The starting design is a 94-residue helical minibinder against a bacterial phage-related protein, possibly a single domain of it.

Target sequence: MPFVLDVSKIANIQGMNWTVSYFNERVREEITKWPVGIYADFLRLIFLMEEHGADLRLPHSRAMGDGLFELRCKGEEGIGRVFYCTLVGRQIVILHSFIKKTQETPDRELKTARKRLKEVKHG

Starting binder sequence: SPDELLEMLPEDVKAQLREISENFEREVEASYKRFKKTEKKLRKKGKNFAAMSKEEQEALLAEVKASIAKFESEFRAAFEKQRAEKRAVLLAAQ

Computed backbone of the complex, before any changes:
Amino acid sequence: MPFVLDVSKIANIQGMNWTVSYFNERVREEITKWPVGIYADFLRLIFLMEEHGADLRLPHSRAMGDGLFELRCKGEEGIGRVFYCTLVGRQIVILHSFIKKTQETPDRELKTARKRLKEVKHG
Amino acid sequence: SPDELLEMLPEDVKAQLREISENFEREVEASYKRFKKTEKKLRKKGKNFAAMSKEEQEALLAEVKASIAKFESEFRAAFEKQRAEKRAVLLAAQ
């Protein structure tokens, strides 16, 4: 039998798992520079999201309204917050992140995430 | 669509896929627990980091780097394993 790629089978396997991507390379690079404990929690949560999706049993994820979600990554050094959205075809896009240095979340972080959400969804 | 195809699978196949997912979750959590245990030891070792010699500081930072690299490698391996297991289940179900 000739080697022929079965596109339907490949699509079905991909459809079982969620893919995680970043709004841009800068977003990814900023997260990789996080303190190691927070970054380890981020990695754990991302791999779980790739398996179960954004709306599955992650205790540290919450809906922020209008299709925006927040992931809280906790380490000994503090809390990292990751804003993300979902797209058709089981895609998760990480839009923005920051390390919580104070009790206050600057409005500009949320505004940045929502702006990027519109850009990704406007498509 | 992929979602429609998954819903059409026999219940015994869907149960196998679910078990593979649950095993993956357990592997991730176990690996994370090992990382947290190592992290705790390294933080205790580095309590007086500023008083350490340069060589001691460099060695500790290398241990930290190695611990996160090991953790990331374990996650990648577990993820690829569950993908391979699910592929095998789906191919066998045809």

All structures here are computed, so every effect on binding is a prediction rather than a measurement.

Binder helices 2 and 3 lie against the target helix running from V36 to H52. The binder's F24, Y32, I68, F71, F75 and F79 cover a surface built around target A40, L43, R44 and F47, while its S21, Q82 and K86 make polar contacts with target E51. At one end, binder R43 reaches the target's acidic E76–E77 loop. At the other, helix 1 rests L6 on target M16 and pairs D3 with target R90. This design is the current lead until a mutation improves on it.

## Tyrosine at 43

Mutating R to Y at position 43, in helix 2, has a strongly negative predicted effect. The arginine lies against target E76 and E77 and forms a salt bridge with E77. With tyrosine, the binder cannot be placed reliably, plausibly because a neutral ring cannot replace that charge pairing.

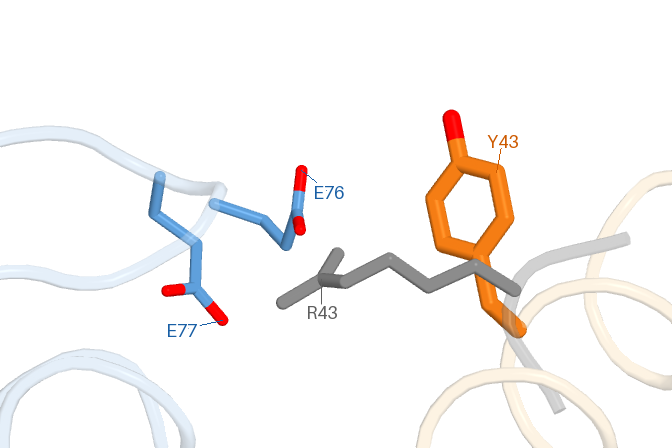
R to Y at position 43 beside target E76 and E77, with the old side chain gray, the new one orange and target residues blue. The close-ups each come from a single predicted structure, whose polar contacts are dashed; only those that persist from model to model count as bonds in the text.

## Glutamate at 28

With V to E at position 28, the modelled interface deteriorates. This helix 2 valine only grazes target R44 and L48. Glutamate could in principle pair with R44, but the design has no dependable binding mode. A charge beside the nonpolar patch may cost more in lost hydration than it recovers.

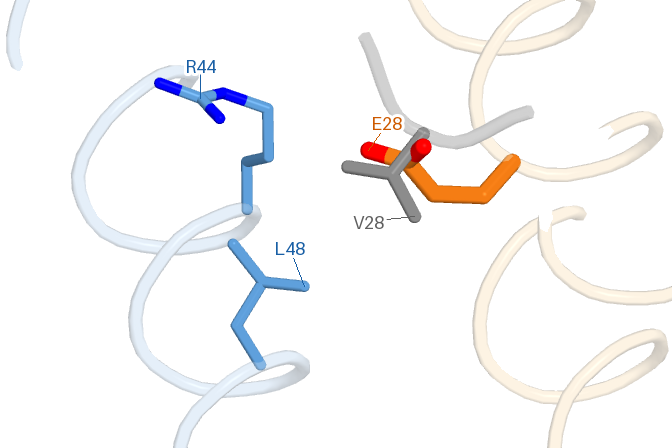
V to E at position 28, with target R44 and L48.

## Methionine at 43

The modelled interface deteriorates sharply on changing R to M at position 43. Methionine is long and flexible like arginine, but cannot form the salt bridge to target E77, and the binder's placement becomes uncertain. This suggests that the acidic loop needs charge as well as reach.

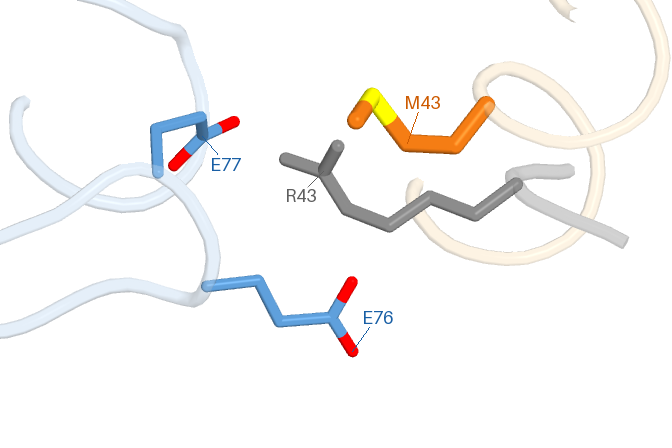
R to M at position 43, with target E76 and E77.

## Tryptophan at 25

For E to W at position 25, the predicted effect is large and negative. The helix 2 glutamate makes only marginal contact with target L48 and H52. The mutant yields no trustworthy complex, so crowding by the bulky indole is only one possible explanation.

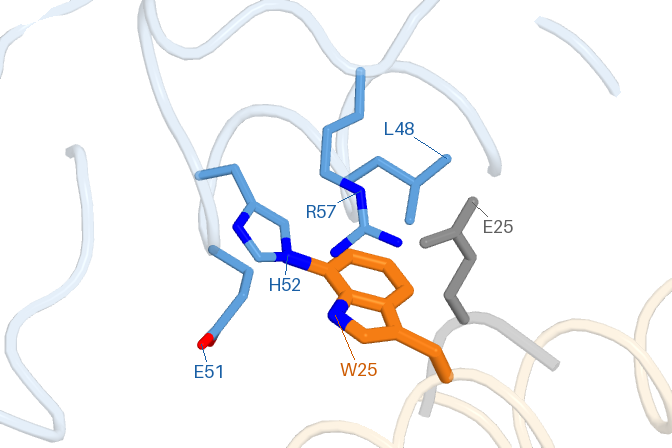
E to W at position 25, with target L48, E51, H52 and R57.

## Valine at 2

Changing P to V at position 2 leaves the modelled interface about as good as before. Proline, near the start of helix 1, rests on target G15, whereas valine just brushes target R90. Elsewhere, binder M8 meets target F3, binder F79 meets target N17, and binder R87 hydrogen-bonds to the backbone of target A11. These additions bring no clear advantage, and the starting design remains the current lead.

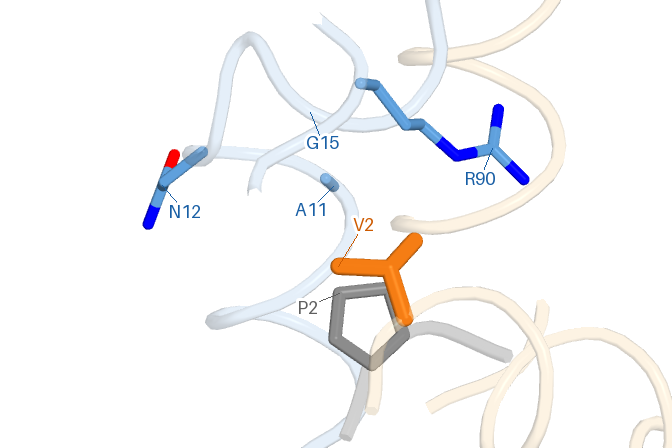
P to V at position 2, with target A11, N12, G15 and R90.

## Leucine at 72

The mutation E to L at position 72 has a strongly negative predicted effect. In helix 3, the glutamate lies against target L43, which might seem a natural partner for leucine. Yet the mutant finds no convincing position on the target, and the original contact does not explain why.

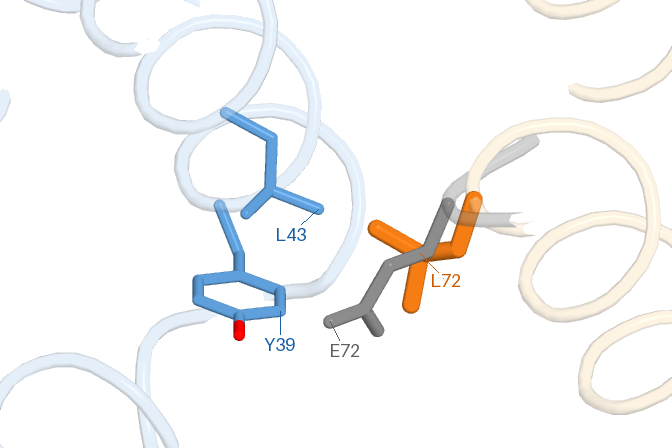
E to L at position 72, overlaid on the earlier design's pose, with target Y39 and L43.

## Leucine at 76

With R to L at position 76, the modelled interface deteriorates greatly. The helix 3 arginine only skims target F47, but the leucine design cannot be docked with confidence. The positive charge may matter more than this light contact implies.

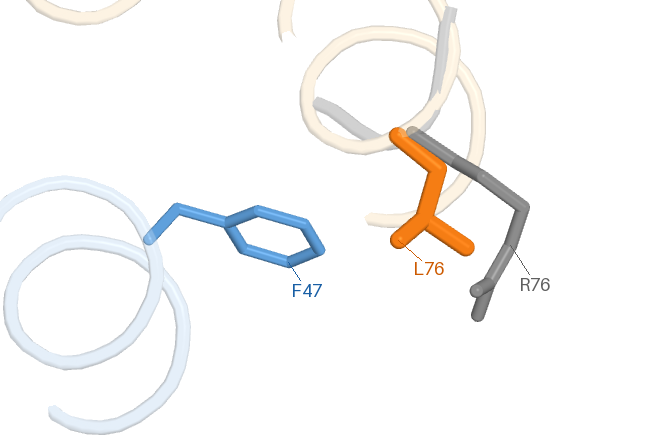
R to L at position 76, overlaid on the earlier design's pose, with target F47.

## Leucine at 79

With F to L at position 79, the modelled interface improves greatly. Leucine keeps the phenylalanine's packing against target F47 and E50. One turn along helix 3, binder R83 gains hydrogen bonds to the backbone of target W18 and E50. The smaller side chain probably preserves the nonpolar fit while leaving room for R83 to approach. This design becomes the current lead, and L79 is carried forward.

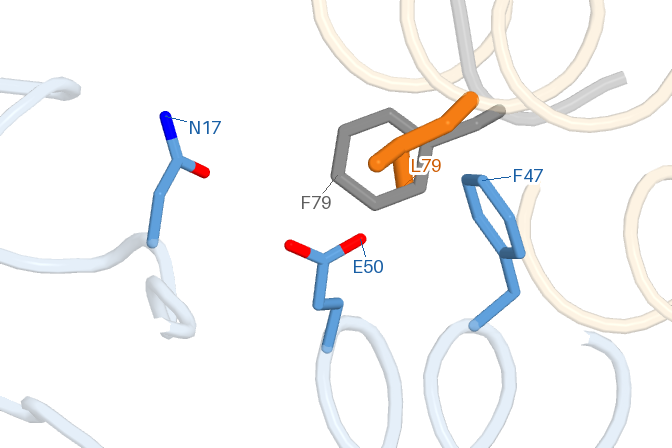
F to L at position 79, with target N17, F47 and E50.

## Arginine at 2

A large negative predicted effect follows from P to R at position 2. In the current lead, proline sits lightly against target M16 and R90; with arginine, no reliable arrangement emerges. Repulsion from R90 is a reasonable guess at the cause.

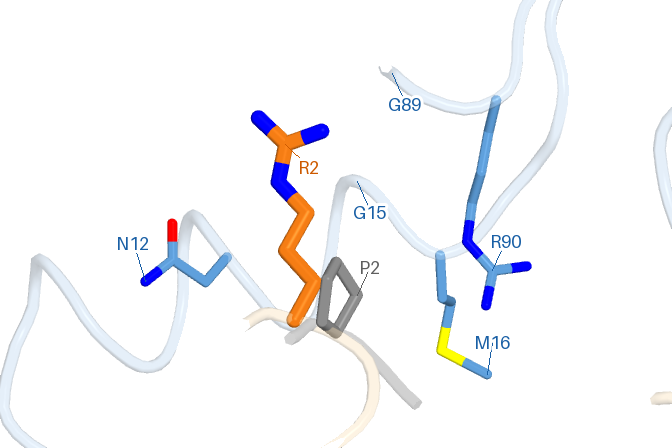
P to R at position 2, with target N12, G15, M16, G89 and R90.

## Serine at 43

Mutating R to S at position 43 makes the modelled interface deteriorate severely. Serine has neither the length to lie along target E76 and E77 nor the charge to pair with E77, and the complex is poorly defined. Aromatic, flexible nonpolar and small polar replacements all fare badly, which points to the salt bridge as the likely requirement.

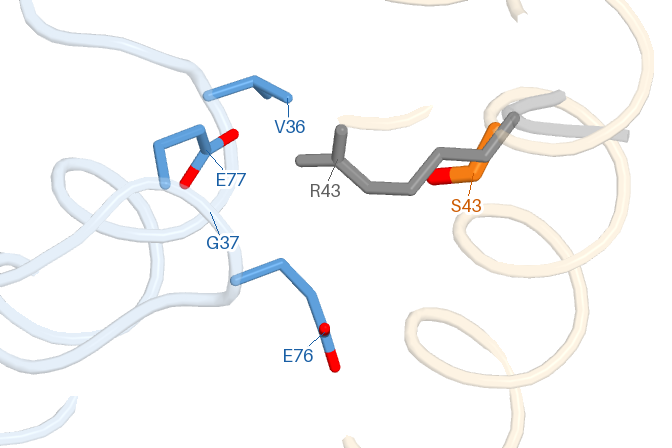
R to S at position 43, overlaid on the earlier design's pose, with target V36, G37, E76 and E77.

## Glutamate at 2

For P to E at position 2, the predicted effect is strongly negative. Where proline only grazes target M16 and R90, glutamate forms a salt bridge with R90 and contacts target I13. Binder V28 and L90 also pick up target L48 and Q14, respectively. However, binder L6 leaves target M16, and binder R83 loses its hydrogen bonds to the target backbone. These losses appear to outweigh the new charge pair.

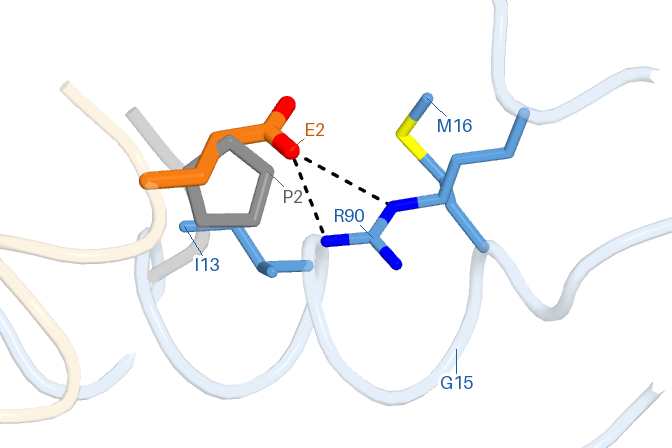
P to E at position 2, with target I13, G15, M16 and R90.

## Leucine at 39

After E to L at position 39, the modelled interface deteriorates sharply. The helix 2 glutamate sits near the like charge of target E77, and leucine replaces that with nonpolar contact to target V36. But the whole binder shifts. Its P2 and L6 move onto target I13 and I10, and its Y32 hydrogen-bonds to target D41. Meanwhile, binder D3, L6 and S21 lose their respective links to target R90, M16 and E51. The local chemistry looks better, so the displacement is the likelier cause.

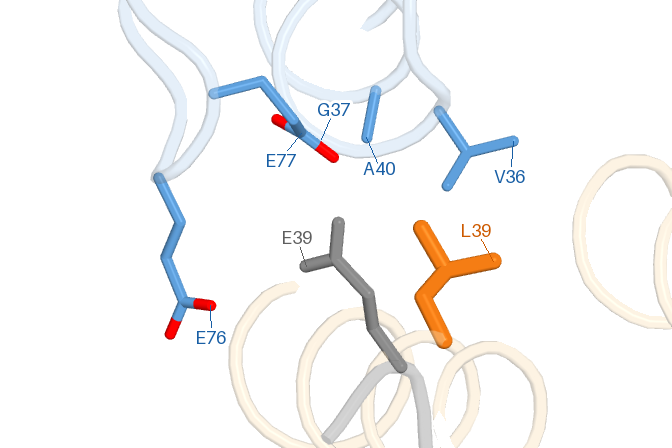
E to L at position 39, with target V36, G37, A40, E76 and E77.

## Histidine at 79

Changing L to H at position 79 has a large negative predicted effect. Histidine retains leucine's contact with target F47 but not E50, and binder R83 no longer bonds to the backbone of target W18 and E50. Those bonds are also absent with phenylalanine, suggesting that a ring here suits R83 less well than a compact aliphatic side chain. The current lead keeps L79.

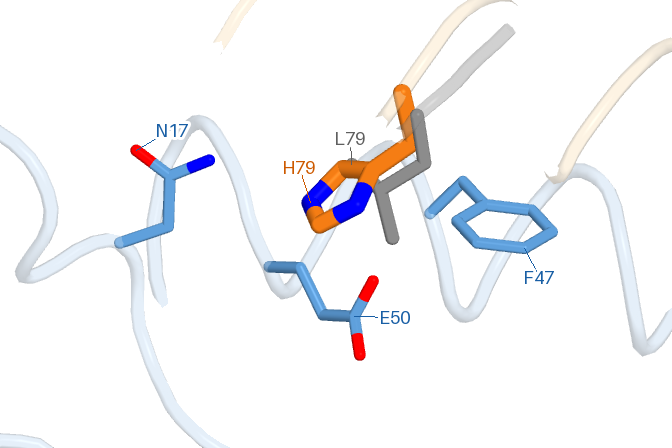
L to H at position 79, with target N17, F47 and E50.

## Serine at 82

Changing Q to S at position 82 has a large positive predicted effect. Both side chains hydrogen-bond from helix 3 to target E51. With serine, binder L5 also meets target M16, and binder F24 meets target L48. Making the same bond with a shorter side chain may let the binder settle more snugly. S82 joins L79 in the current lead.

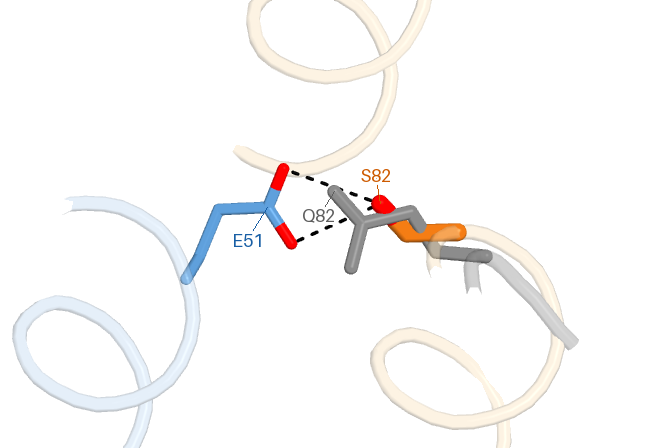
Q to S at position 82, with target E51.

## Leucine at 71

With F to L at position 71, the modelled interface improves. The helix 3 phenylalanine touches target A40 and L43, while leucine touches only A40. No new contact accounts for the gain, though a smaller hydrophobic residue may fit more easily between the helices. The current lead now carries L71, L79 and S82.

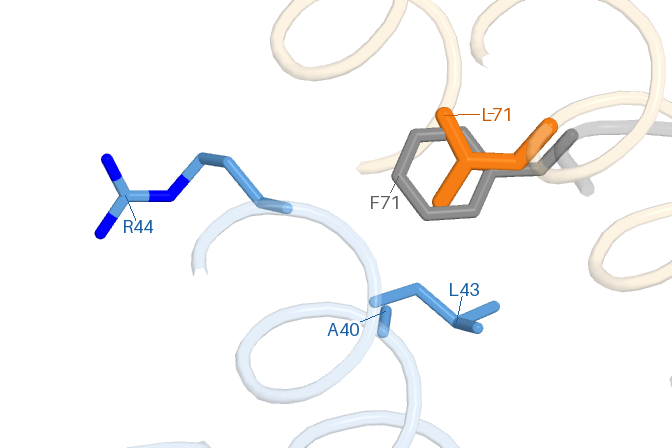
F to L at position 71, with target A40, L43 and R44.

## Glutamate at 2 in a different background

On this lead, P to E at position 2 has a roughly neutral predicted effect. Proline now packs against target M16 and R90. Glutamate keeps only M16 and forms no salt bridge, but the contacts of binder L6 and R83 survive. The earlier penalty therefore seems to depend on the surrounding sequence. Proline stays.

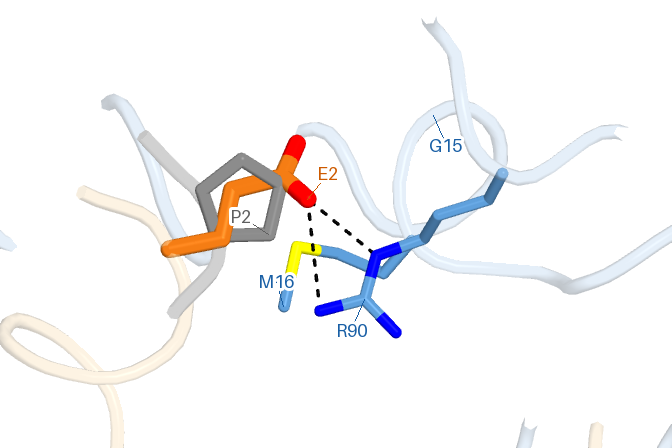
P to E at position 2, with target G15, M16 and R90.

## Alanine at 75

The mutation F to A at position 75 makes little predicted difference. Phenylalanine spans target L43, R44 and F47 from helix 3, whereas alanine reaches only F47. Binder V28 gains contact with target R44, which may partly compensate. The ring appears dispensable in this background, but removing it offers no benefit, so the current lead retains F75.

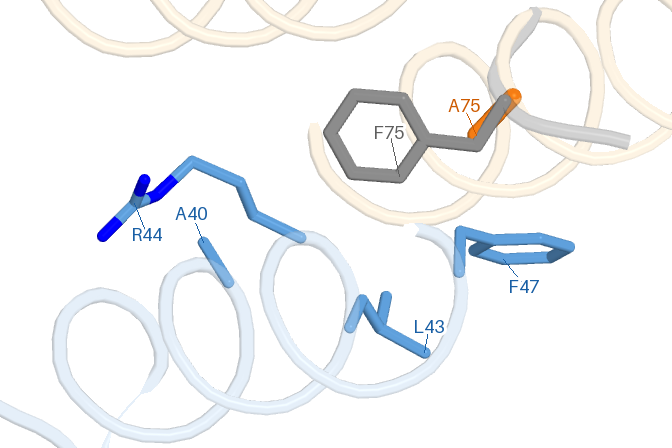
F to A at position 75, with target A40, L43, R44 and F47.

## Arginine at 86

With K to R at position 86, the modelled interface holds about level. Either residue forms a salt bridge from helix 3 to target E51. Nearby, binder R83 trades its hydrogen bond to the backbone of target E50 for a salt bridge with that residue's side chain. The exchange looks even, and K86 is kept.

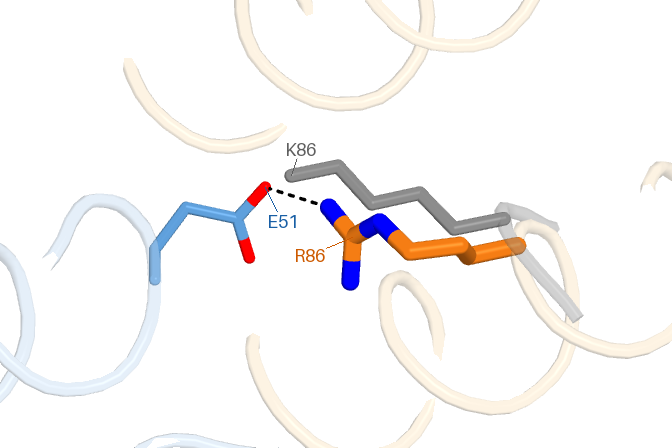
K to R at position 86, with target E51.

## The resulting design

The best design combines F to L at position 71, F to L at position 79 and Q to S at position 82. Its interface is modelled with confidence and is predicted to be far better than the starting one.

Final binder sequence: SPDELLEMLPEDVKAQLREISENFEREVEASYKRFKKTEKKLRKKGKNFAAMSKEEQEALLAEVKASIAKLESEFRAALEKSRAEKRAVLLAAQ

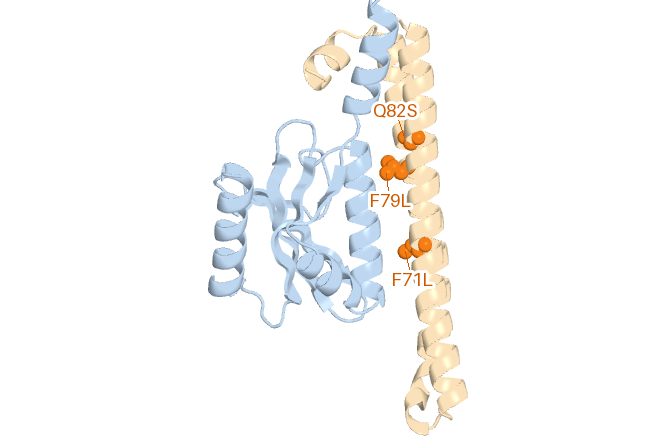
The final complex, with the target pale blue, the binder pale orange and side chains that differ from the start as orange spheres.

## What the target wants

The predictions favor nonpolar coverage of the target helix from V36 to L48, supplied here by binder F24, Y32, F35, V64, I68, L71, F75 and L79. More bulk is not necessarily better: leucine is preferred to phenylalanine at binder positions 71 and 79, and position 75 tolerates alanine.

Around that core, they favor specific polar partners. Binder position 43 needs arginine, among the residues tried, opposite target E77. Target E51 is served by binder S21, a short hydrogen-bonding serine at 82, and lysine or arginine at 86. Binder R83 should be able to reach target W18 and E50, and helix 1 should keep L6 on target M16 and D3 near target R90.

On the binder, the predictions argue against neutral residues at 43, histidine at 79, glutamate at 28, tryptophan at 25 and arginine at 2, where glutamate is at best neutral. They also disfavor leucine in place of E39, E72 or R76, the last of which pairs with target E50 in the final model. These charged residues are best kept, even where a nearby nonpolar surface or like charge seems to invite a hydrophobic replacement.